# Fitting an antibody to a bacterial ubiquitin-like domain

A lone cysteine sits between two leucines on a strand of our target, a ubiquitin-like domain-containing protein from Paenibacillaceae. Around it lie hydrophobic side chains, polar loops and one face of a helix.

The target sequence, possibly one domain of the full protein: MIFLYVYEQGNPPALCLPVNPEDKWAEFKQVIGGLYKLNADEAKMTYFDEPFTPQDDRTLAELGIKHKGLLKIVG

The starting antibody Fv: VH: QVQLVQSGAEVKKPGSSVKVSCKASGYTKTSKSSNWVRQAPGQGLEWMGRINPSSGDTDYNGKFKGRVTITADKSTSTAYMELSSLRSEDTAVYYCARNYRLLYLIGYWGQGTLVTVSS VL: DIVMTQTPLSLPVTPGEPASISCRSSKSHEDDIGYNNLYWYLQKPGQSPQLLIYQGYLLASGVPDRFSGSGSGTDFTLKISRVEAEDVGVYYCAQITPDHSTFGGGTKVEIK

Modelled complex:
């Protein structure tokens, strides 16, 4: 397991999520959608302040997400 | 909802081993961690280890000095914890626990299995 | 190693009164953004533990809103706004890391 920090702009505090890097984005984005009550397919995100455009069939690890990564919801 | 059912109580002699099972009932297609936590009589909770059934990766509490082995059988939705070289101090209720939803944390708990080690 | 220290060890309460339980971690969030890496559990008499609060303040399913969690860094608090008889038991805080998990020593809440 790794930590993924998730921050929604304008909605502190950040969450420290314990996640499986082998989970696919299709499943994991639903966790984000449930926690922040948003449409995960429409959300705009950055990873360490760089644009993040994930694919559903990729794992978190394949998307480059690492331990203590910062995923920010910006819109 | 997921229900976790553990094997029955056991009485063991010092120096022997015990293997406790934990079966998840209900449908699940996602990989779930399996945590093991024990509680000696009148004492608090002590984390023993976890397994990621998709990768087989394990993490153990070093206090057990390699006496604990955690395994999983995905075909039966069952996890196992084996504790070897039992001592009287190992008398405890042993709990299994799994993810809370899709988060890899200690979430849903089994009913507990009393293991008594007596000479 | 992380050490989780809970205070008080025992908390006698009167129903309808508020209650507060503190948890301190020996490891700070100096390892970056560990702000909400705290969990609360309740073990009612004769029962298995149950998750109450995850990520420092998020209520688990079915947990009444008289429970709340707060805190930052190494210092965290569980509050019960109005204690009910069904709230008795032992409360544990915990931290979860990739390679280990640690429980606090517990706080026994009982009706006086």
């Amino acid at each position: 397991m790794i930590f993924l920090y998730v921050y929604e702009q304008g909605n502190p505090p950040a969450l420290c999520l314990p996640v499986n890097p082998e989970d696919k984005w299709a499943e994991f984005k639903q966790v984000i959608g449930g926690l922040y009550k948003l449409n995960a397919d429409e959300a705009k995100m950055t990873y360490f302040d760089e644009p993040f455009t994930p694919q559903d069939d990729r794992t978190l690890a394949e998307l480059g997400i690492k331990h203590k990564g910062l995923l920010k919801i910006v819109g | 909802q997921v229900q976790l059912v553990q094997s029955g109580a056991e009485v063991k002699k010092p120096g022997s081993s015990v293997k406790v099972s934990c079966k998840a009932s209900g449908y699940t297609k996602t990989s779930k961690s399996s945590n093991w936590v024990r509680q000696a009589p009148g004492q608090g909770l002590e984390w023993m280890g976890r397994i990621n059934p998709s990768s087989g990766d394990t993490d153990y509490n070093g206090k057990f000095k390699g006496r604990v082995t955690i395994t999983a059988d995905k075909s039966t939705s069952t996890a196992y914890m084996e504790l070897s070289s039992l001592r009287s101090e190992d008398t405890a209720v042993y709990y299994c626990a799994r993810n809370y939803r899709l988060l890899y944390l200690i979430g849903y708990w089994g009913q507990g299995t009393l293991v008594t080690v007596s000479s | 190693d992380i050490v989780m220290t809970q205070t008080p060890l025992s908390l006698p309460v009167t129903p309808g009164e508020p209650a507060s339980i503190s948890c301190r971690s020996s490891k700070s969030h100096e390892d970056d953004i560990g702000y909400n890496n705290l969990y609360w559990y309740l073990q009612k008499p004769g029962q298995s533990p149950q998750l109450l609060i995850y990520q420092g303040y998020l209520l688990a399913s079915g947990v009444p809103d008289r429970f709340s969690g707060s805190g930052s860094g190494t210092d965290f608090t569980l509050k019960i706004s109005r204690v009910e008889a069904e709230d008795v038991g032992v409360y544990y805080c915990a931290q979860i890391t990739p390679d280990h998990s640690t429980f606090g020593g517990g706080t026994k809440v009982e009706i006086k």

HC and LC mark the antibody's heavy and light chains, and residues with neither label belong to the target. Numbering runs sequentially along each chain rather than by an antibody scheme. All structures and binding effects here come from structure prediction, not from experiments.

Initially, CDR-H3 lies against Leu17, Pro18 and the helix, while the light chain covers Phe3, Tyr5 and Leu15. Each mutant is compared with the parent sequence, meaning the best design so far.

## 1. HC Asn52

Tryptophan in place of HC Asn52 is predicted to impair binding. This CDR-H2 asparagine hydrogen-bonds to Asn20. The mutant cannot be placed reliably on the target, so crowding by the big indole ring is only a guess.

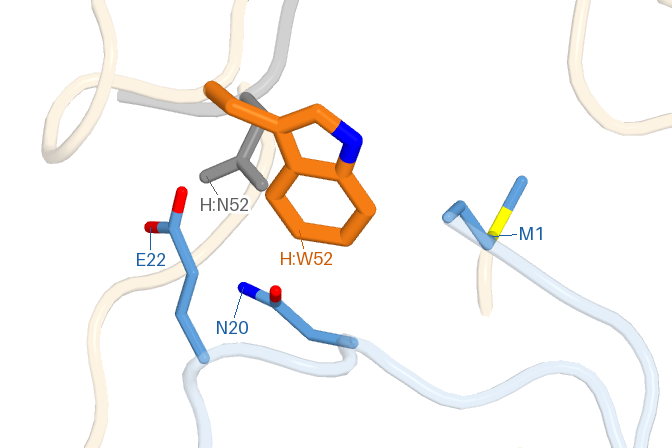
Tryptophan in place of HC Asn52 near Asn20 and Glu22, with the old side chain gray, the new one orange and target residues blue. In every panel, a dashed line is a polar contact in that particular model; the text goes by what most predictions agree on, which may be fewer bonds.

## 2. HC Asn52 again

With glycine in place of HC Asn52, predicted binding is essentially unchanged. The hydrogen bond to Asn20 disappears, which suggests that it contributes little and that tryptophan's problem is bulk. The parent sequence keeps its asparagine.

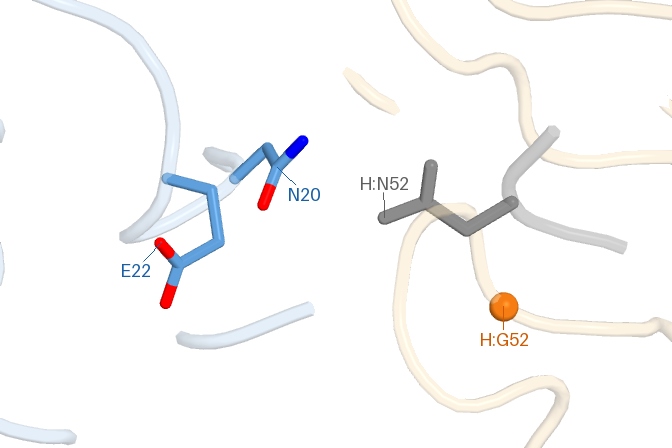
Glycine in place of HC Asn52, beside Asn20 and Glu22.

## 3. HC Tyr104 and LC Tyr57

Histidine in place of HC Tyr104, with asparagine in place of LC Tyr57, ranks lower. The CDR-H3 tyrosine rests against Met1, Pro18 and Asn20, and the CDR-L2 tyrosine against Pro13 and Leu15. Smaller polar residues may cover these surfaces less well, but the mutant's pose is uncertain and neither substitution can be blamed alone.

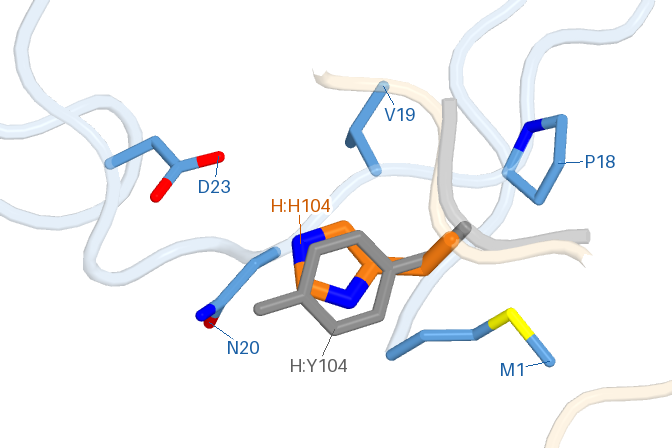
Histidine in place of HC Tyr104, with Met1, Pro18 and Asn20.

## 4. HC Ser31, LC Gly34 and LC Tyr35

Isoleucine in place of HC Ser31, aspartate in place of LC Gly34 and leucine in place of LC Tyr35 leave predicted binding about the same. None of the new residues holds a contact, and the old tyrosine only grazes Pro13 and Ala14. Elsewhere, HC Lys32 gains a salt bridge to Glu27 while LC Gln55 leaves Leu15, perhaps an even trade. The substitutions are not kept.

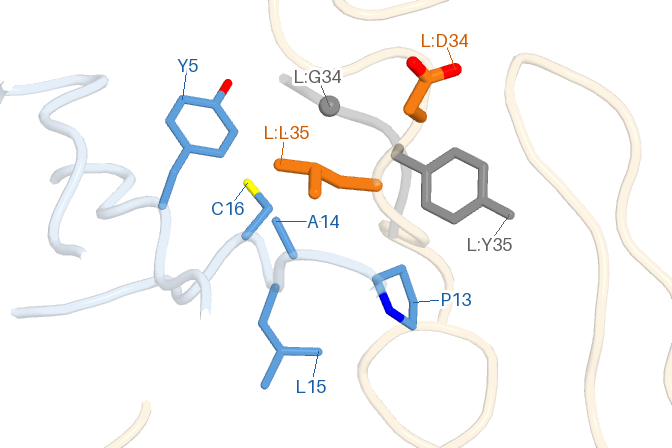
Leucine in place of LC Tyr35 and aspartate in place of LC Gly34, near Tyr5, Pro13 and Ala14.

## 5. LC Ile33 and LC Pro98

Leucine in place of LC Ile33 and glutamate in place of LC Pro98 are together predicted to improve binding. The contacts do not readily explain why. In CDR-L1, packing against Tyr5 and Ala14 dwindles to a light touch on Tyr5. In CDR-L3, glutamate keeps proline's contacts with Phe3 and His67 but not Met1, and HC Leu103 also loses Val31. A carboxylate may simply be a better neighbour for histidine. Both substitutions enter the parent sequence.

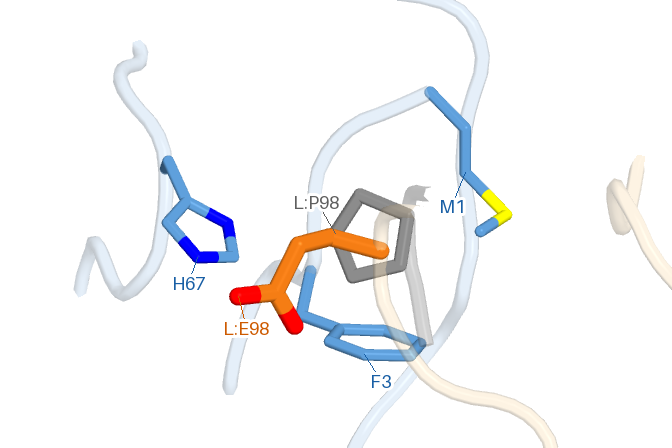
Glutamate in place of LC Pro98, with Met1, Phe3 and His67.

## 6. LC Asn36

Glutamine in place of LC Asn36 ranks higher and is carried forward. The CDR-L1 asparagine has no stable contact, whereas glutamine hydrogen-bonds to the backbone of Ala14 and Cys16 and lies against Leu15 and Cys16. One extra methylene apparently brings the same amide within reach of the strand, outweighing a lost hydrogen bond between HC Ser54 and Asn20.

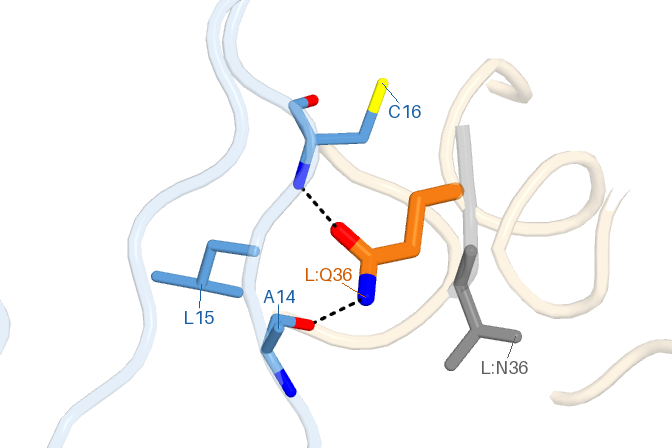
Glutamine in place of LC Asn36, alongside Ala14, Leu15 and Cys16.

## 7. HC Leu102 and LC Thr97

With isoleucine in place of HC Leu102 and leucine in place of LC Thr97, predicted binding is sharply reduced. In the parent sequence, HC Leu102 meets the helix at Glu27 and Val31, while LC Thr97 skims Met1 and Phe3. The mutant has no dependable pose, so the cause remains open.

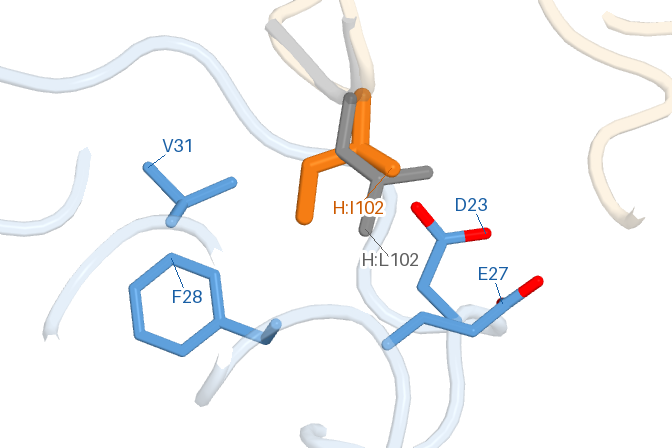
Isoleucine in place of HC Leu102, near Glu27, Phe28 and Val31.

## 8. HC Leu103 and LC Tyr54

The mutant with aspartate in place of HC Leu103 and glutamine in place of LC Tyr54 is predicted to bind far worse. The CDR-H3 leucine sits on Leu17, and the framework tyrosine brushes Leu35. Burying a charge against Leu17 would probably be costly, although no trustworthy pose emerges and the two effects cannot be separated.

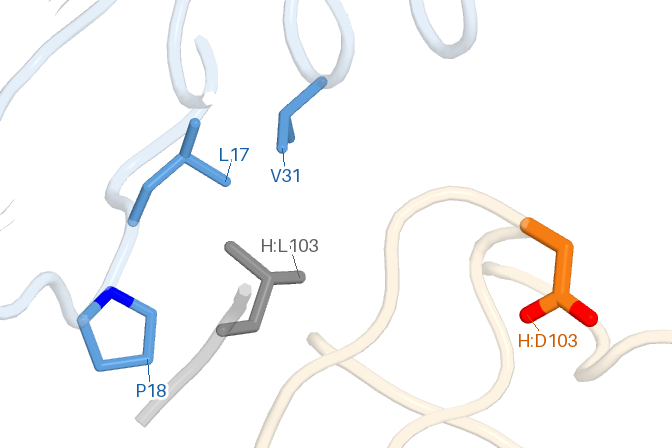
Aspartate in place of HC Leu103, laid onto the parent's pose beside Leu17, Pro18 and Val31.

## 9. HC Ser54 and LC Glu98

For histidine in place of HC Ser54 plus tryptophan in place of LC Glu98, the predicted effect is strongly negative. Histidine contacts Glu22, as serine does. LC Glu98, which by now hydrogen-bonds to His67 as well as packing against it and Phe3, gives way to a ring that only grazes them and Met1. LC Gln36 also loses Leu15 and LC Asn37 loses Phe3, so the bulky ring may be displacing the light chain.

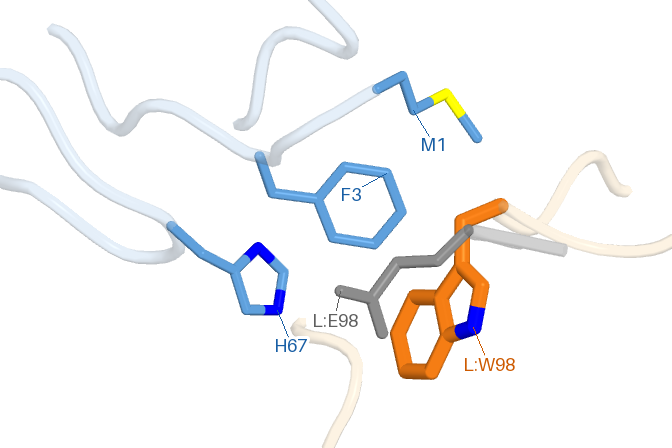
Tryptophan in place of LC Glu98, with Met1, Phe3 and His67.

## 10. HC Tyr104

Glutamine in place of HC Tyr104 is predicted to impair binding. Both residues touch Met1, Pro18, Val19 and Asn20, and both form a backbone-to-backbone hydrogen bond with Pro18. The visible loss is elsewhere, between HC Ser54 and Glu22. A flexible amide may reach the same neighbours as a ring yet fit them less snugly.

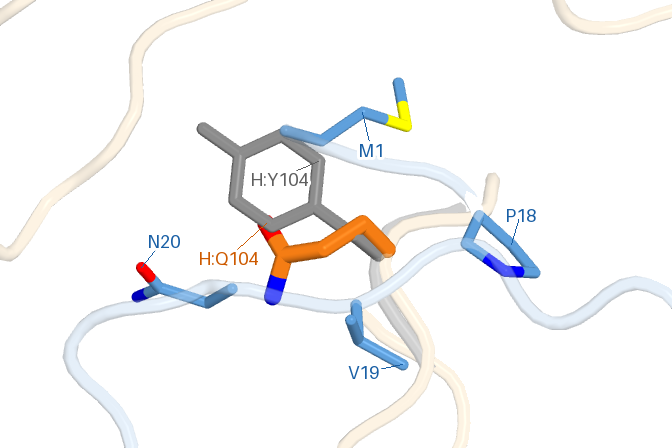
Glutamine in place of HC Tyr104, among Met1, Pro18, Val19 and Asn20.

## 11. HC Tyr104 and LC Glu98

Arginine in place of HC Tyr104, combined with glutamine in place of LC Glu98, ranks lower. Both retain the old contacts. The glutamine even adds a hydrogen bond to the Met1 backbone, and LC Ile96 settles against Met1. However, LC Gln36 loses Leu15 and its bond to the Cys16 backbone, which may matter more than those gains.

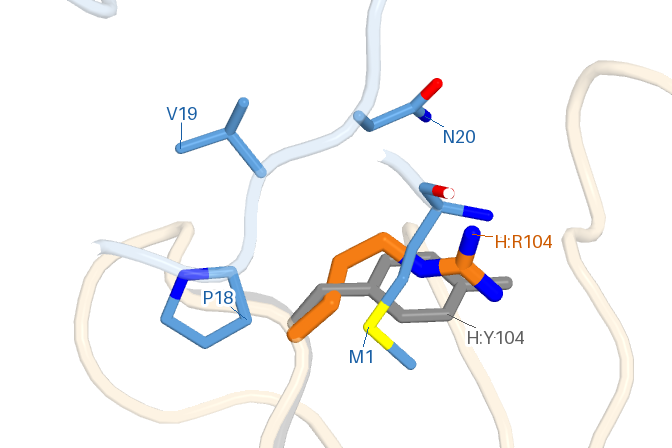
Arginine in place of HC Tyr104, among Met1, Pro18, Val19 and Asn20.

## 12. HC Lys29, LC Gly34 and LC Ile96

With proline in place of HC Lys29, aspartate in place of LC Gly34 and leucine in place of LC Ile96, predicted binding is improved. All three join the parent sequence.

Where glycine has no lasting contact, aspartate packs against Phe3, hydrogen-bonds to Tyr5 and forms a salt bridge with Lys68. LC Leu96 exchanges faint contact with Met1 and Phe3 for firmer packing on Met1 and Pro18. The proline, like the lysine, hardly reaches Glu27. The light-chain pair seems the likelier source of the gain, though neither is isolated. The same aspartate finds no partner in mutant 4, so its value probably depends on its neighbours.

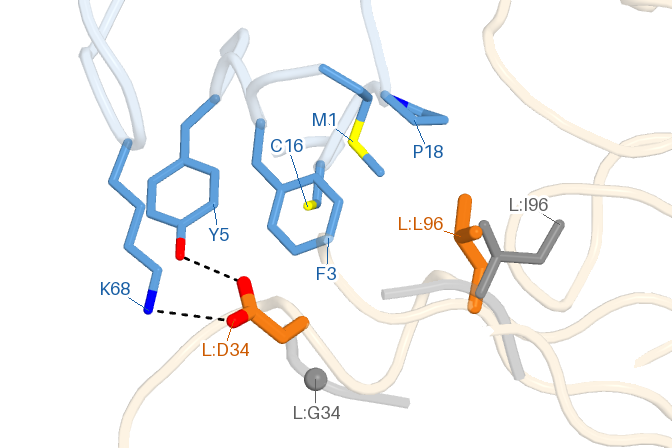
Aspartate in place of LC Gly34 and leucine in place of LC Ile96, with Met1, Phe3, Tyr5, Pro18 and Lys68.

## 13. LC Ser101

Leucine in place of LC Ser101 has a roughly neutral predicted effect and is not adopted. Neither residue engages the target from this CDR-L3 position, so the added hydrophobic surface presumably has nothing to cover.

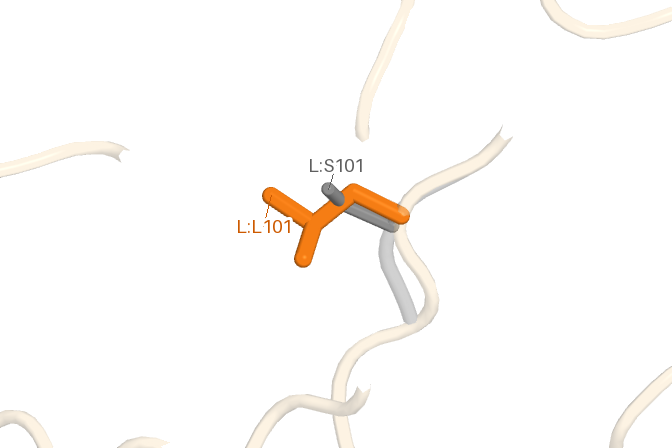
Leucine in place of LC Ser101, with no target residue near enough to draw.

## 14. LC Gln36

Asparagine in place of LC Gln36, a reversion, is predicted to bind far worse. The hydrogen bonds to the target backbone and the packing on Leu15 and Cys16 vanish, leaving a slight touch on Ala14. LC Asp31 and LC Tyr35 pick up Tyr5, but LC Leu33 loses Ala14, LC Asp34 loses Phe3 and HC Leu103 loses Val31. Glutamine's reach appears to position the surrounding interface too.

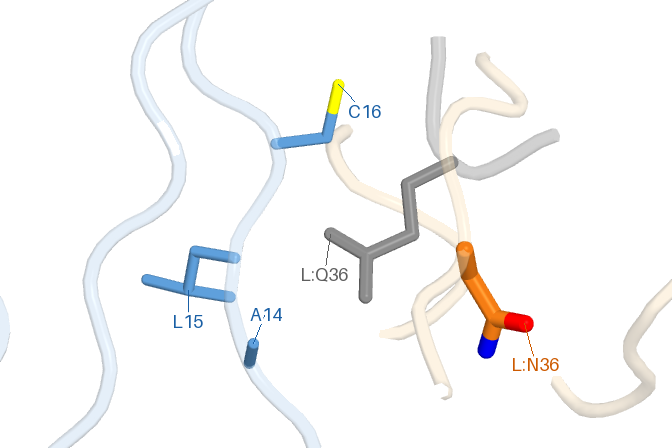
Asparagine in place of LC Gln36, alongside Ala14, Leu15 and Cys16.

## 15. HC Asn52, LC Asn37 and LC Leu58

Arginine in place of HC Asn52, serine in place of LC Asn37 and glutamine in place of LC Leu58 together rank much lower. The original residues contact Asn20, Phe3 and Leu15, respectively. Extra bulk near Asn20 or poorer coverage of the two hydrophobic residues could be responsible, but the pose is too uncertain to tell.

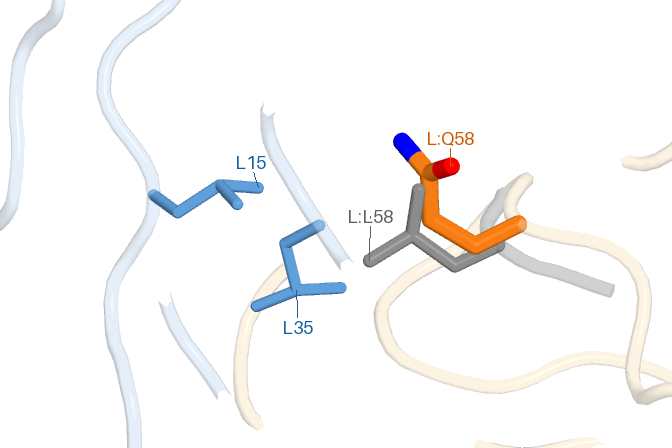
Glutamine in place of LC Leu58, laid onto the parent's pose near Leu15 and Leu35.

## 16. HC Arg101 and LC Tyr35

Asparagine in place of HC Arg101 and glycine in place of LC Tyr35 are predicted to impair binding severely. Contacts offer no explanation: neither original residue consistently touches the target, and the mutant has no reliable pose. One or both may support loop shape, and a flexible glycine between LC Asp34 and LC Gln36 could unsettle CDR-L1.

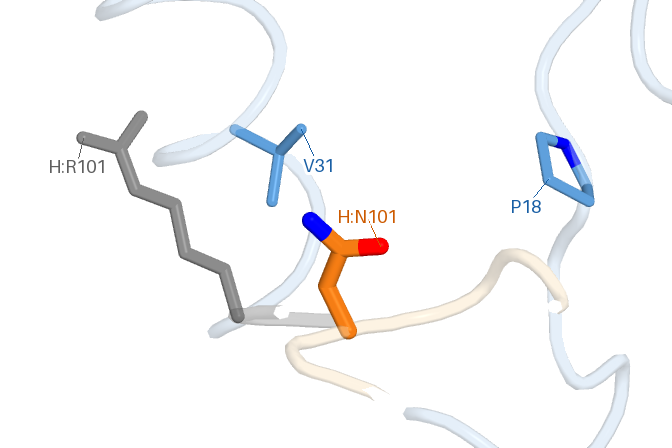
Asparagine in place of HC Arg101, laid onto the parent's pose with Pro18 and Val31.

## 17. HC Ser55, HC Leu102 and HC Tyr104

With arginine in place of HC Ser55, isoleucine in place of HC Leu102 and valine in place of HC Tyr104, predicted binding is about unchanged, and the parent sequence stays. Arginine turns a glancing contact with Glu22 into a salt bridge. Isoleucine preserves the helix contacts, and valine keeps tyrosine's partners and its backbone bond. Meanwhile, HC Leu103 loses Val31 and LC Tyr54 loses Leu35, so gains and losses may cancel. Isoleucine's tolerance here casts some suspicion on LC Leu97 in mutant 7.

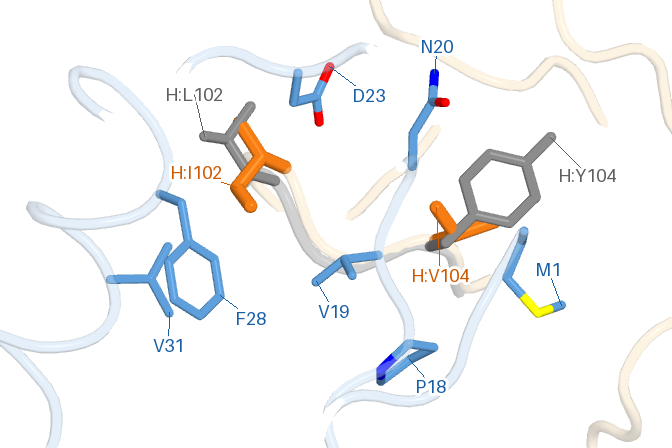
Valine in place of HC Tyr104 and isoleucine in place of HC Leu102, with Met1, Pro18, Phe28 and Val31.

## 18. HC Ser54, LC Leu33 and LC Asp34

Tyrosine in place of HC Ser54, isoleucine in place of LC Leu33 and glycine in place of LC Asp34 have a strongly negative predicted effect. Glycine gives up Phe3, Tyr5 and Lys68, while isoleucine trades packing on Tyr5 and Ala14 for marginal contact with Tyr5 and Cys16. HC Leu102 also loses Phe28. The tyrosine adds Asn20, and new packing appears elsewhere on Phe3, Leu17 and Pro18, but this seemingly cannot offset the CDR-L1 losses.

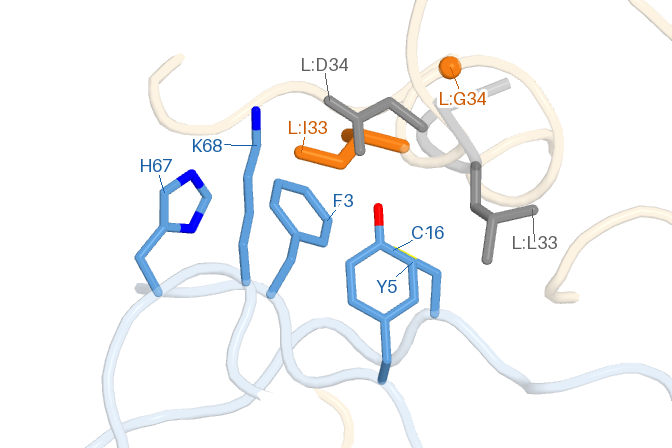
Isoleucine in place of LC Leu33 and glycine in place of LC Asp34 near Phe3, Tyr5 and Lys68, with the parent laid onto the mutant's pose.

## What this target wants

Mutant 12 is the best design overall, with a confidently modelled interface and far better predicted binding than the start. It carries HC Pro29, LC Leu33, LC Asp34, LC Gln36, LC Leu96 and LC Glu98.

Its sequence: VH: QVQLVQSGAEVKKPGSSVKVSCKASGYTPTSKSSNWVRQAPGQGLEWMGRINPSSGDTDYNGKFKGRVTITADKSTSTAYMELSSLRSEDTAVYYCARNYRLLYLIGYWGQGTLVTVSS VL: DIVMTQTPLSLPVTPGEPASISCRSSKSHEDDLDYQNLYWYLQKPGQSPQLLIYQGYLLASGVPDRFSGSGSGTDFTLKISRVEAEDVGVYYCAQLTEDHSTFGGGTKVEIK

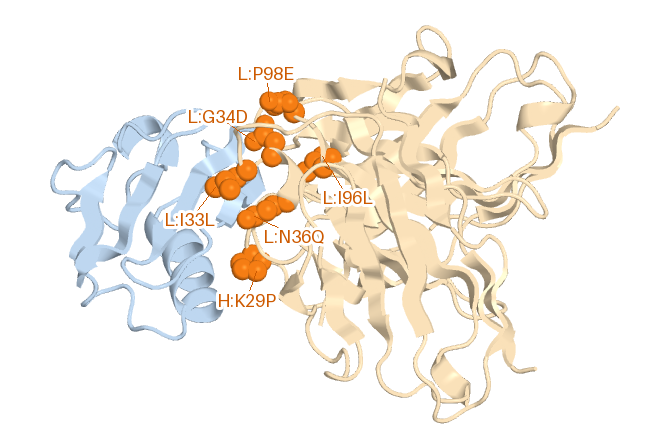
The final complex, with the target pale blue, the binder pale orange and side chains that differ from the start as orange spheres.

The predictions most clearly favor LC Gln36, an amide long enough to reach the backbone of Ala14 and Cys16. Combined mutants also support acidic side chains at LC 34, facing Tyr5 and Lys68, and LC 98, facing His67, along with leucines at LC 33 and LC 96.

From CDR-H3, they favor hydrophobic coverage: HC 102 on the helix, HC 103 on Leu17 and Val31, and HC 104 over Pro18. Tyrosine suits that last position, and valine is tolerated in one combination.

They disfavor shortening LC Gln36, tryptophan at HC 52 and glutamine at HC 104. With less certainty, they warn against charge at HC 103 or HC 104, a bulky ring at LC 98, and glycine at LC 34 or LC 35 in the finished CDR-L1 loop.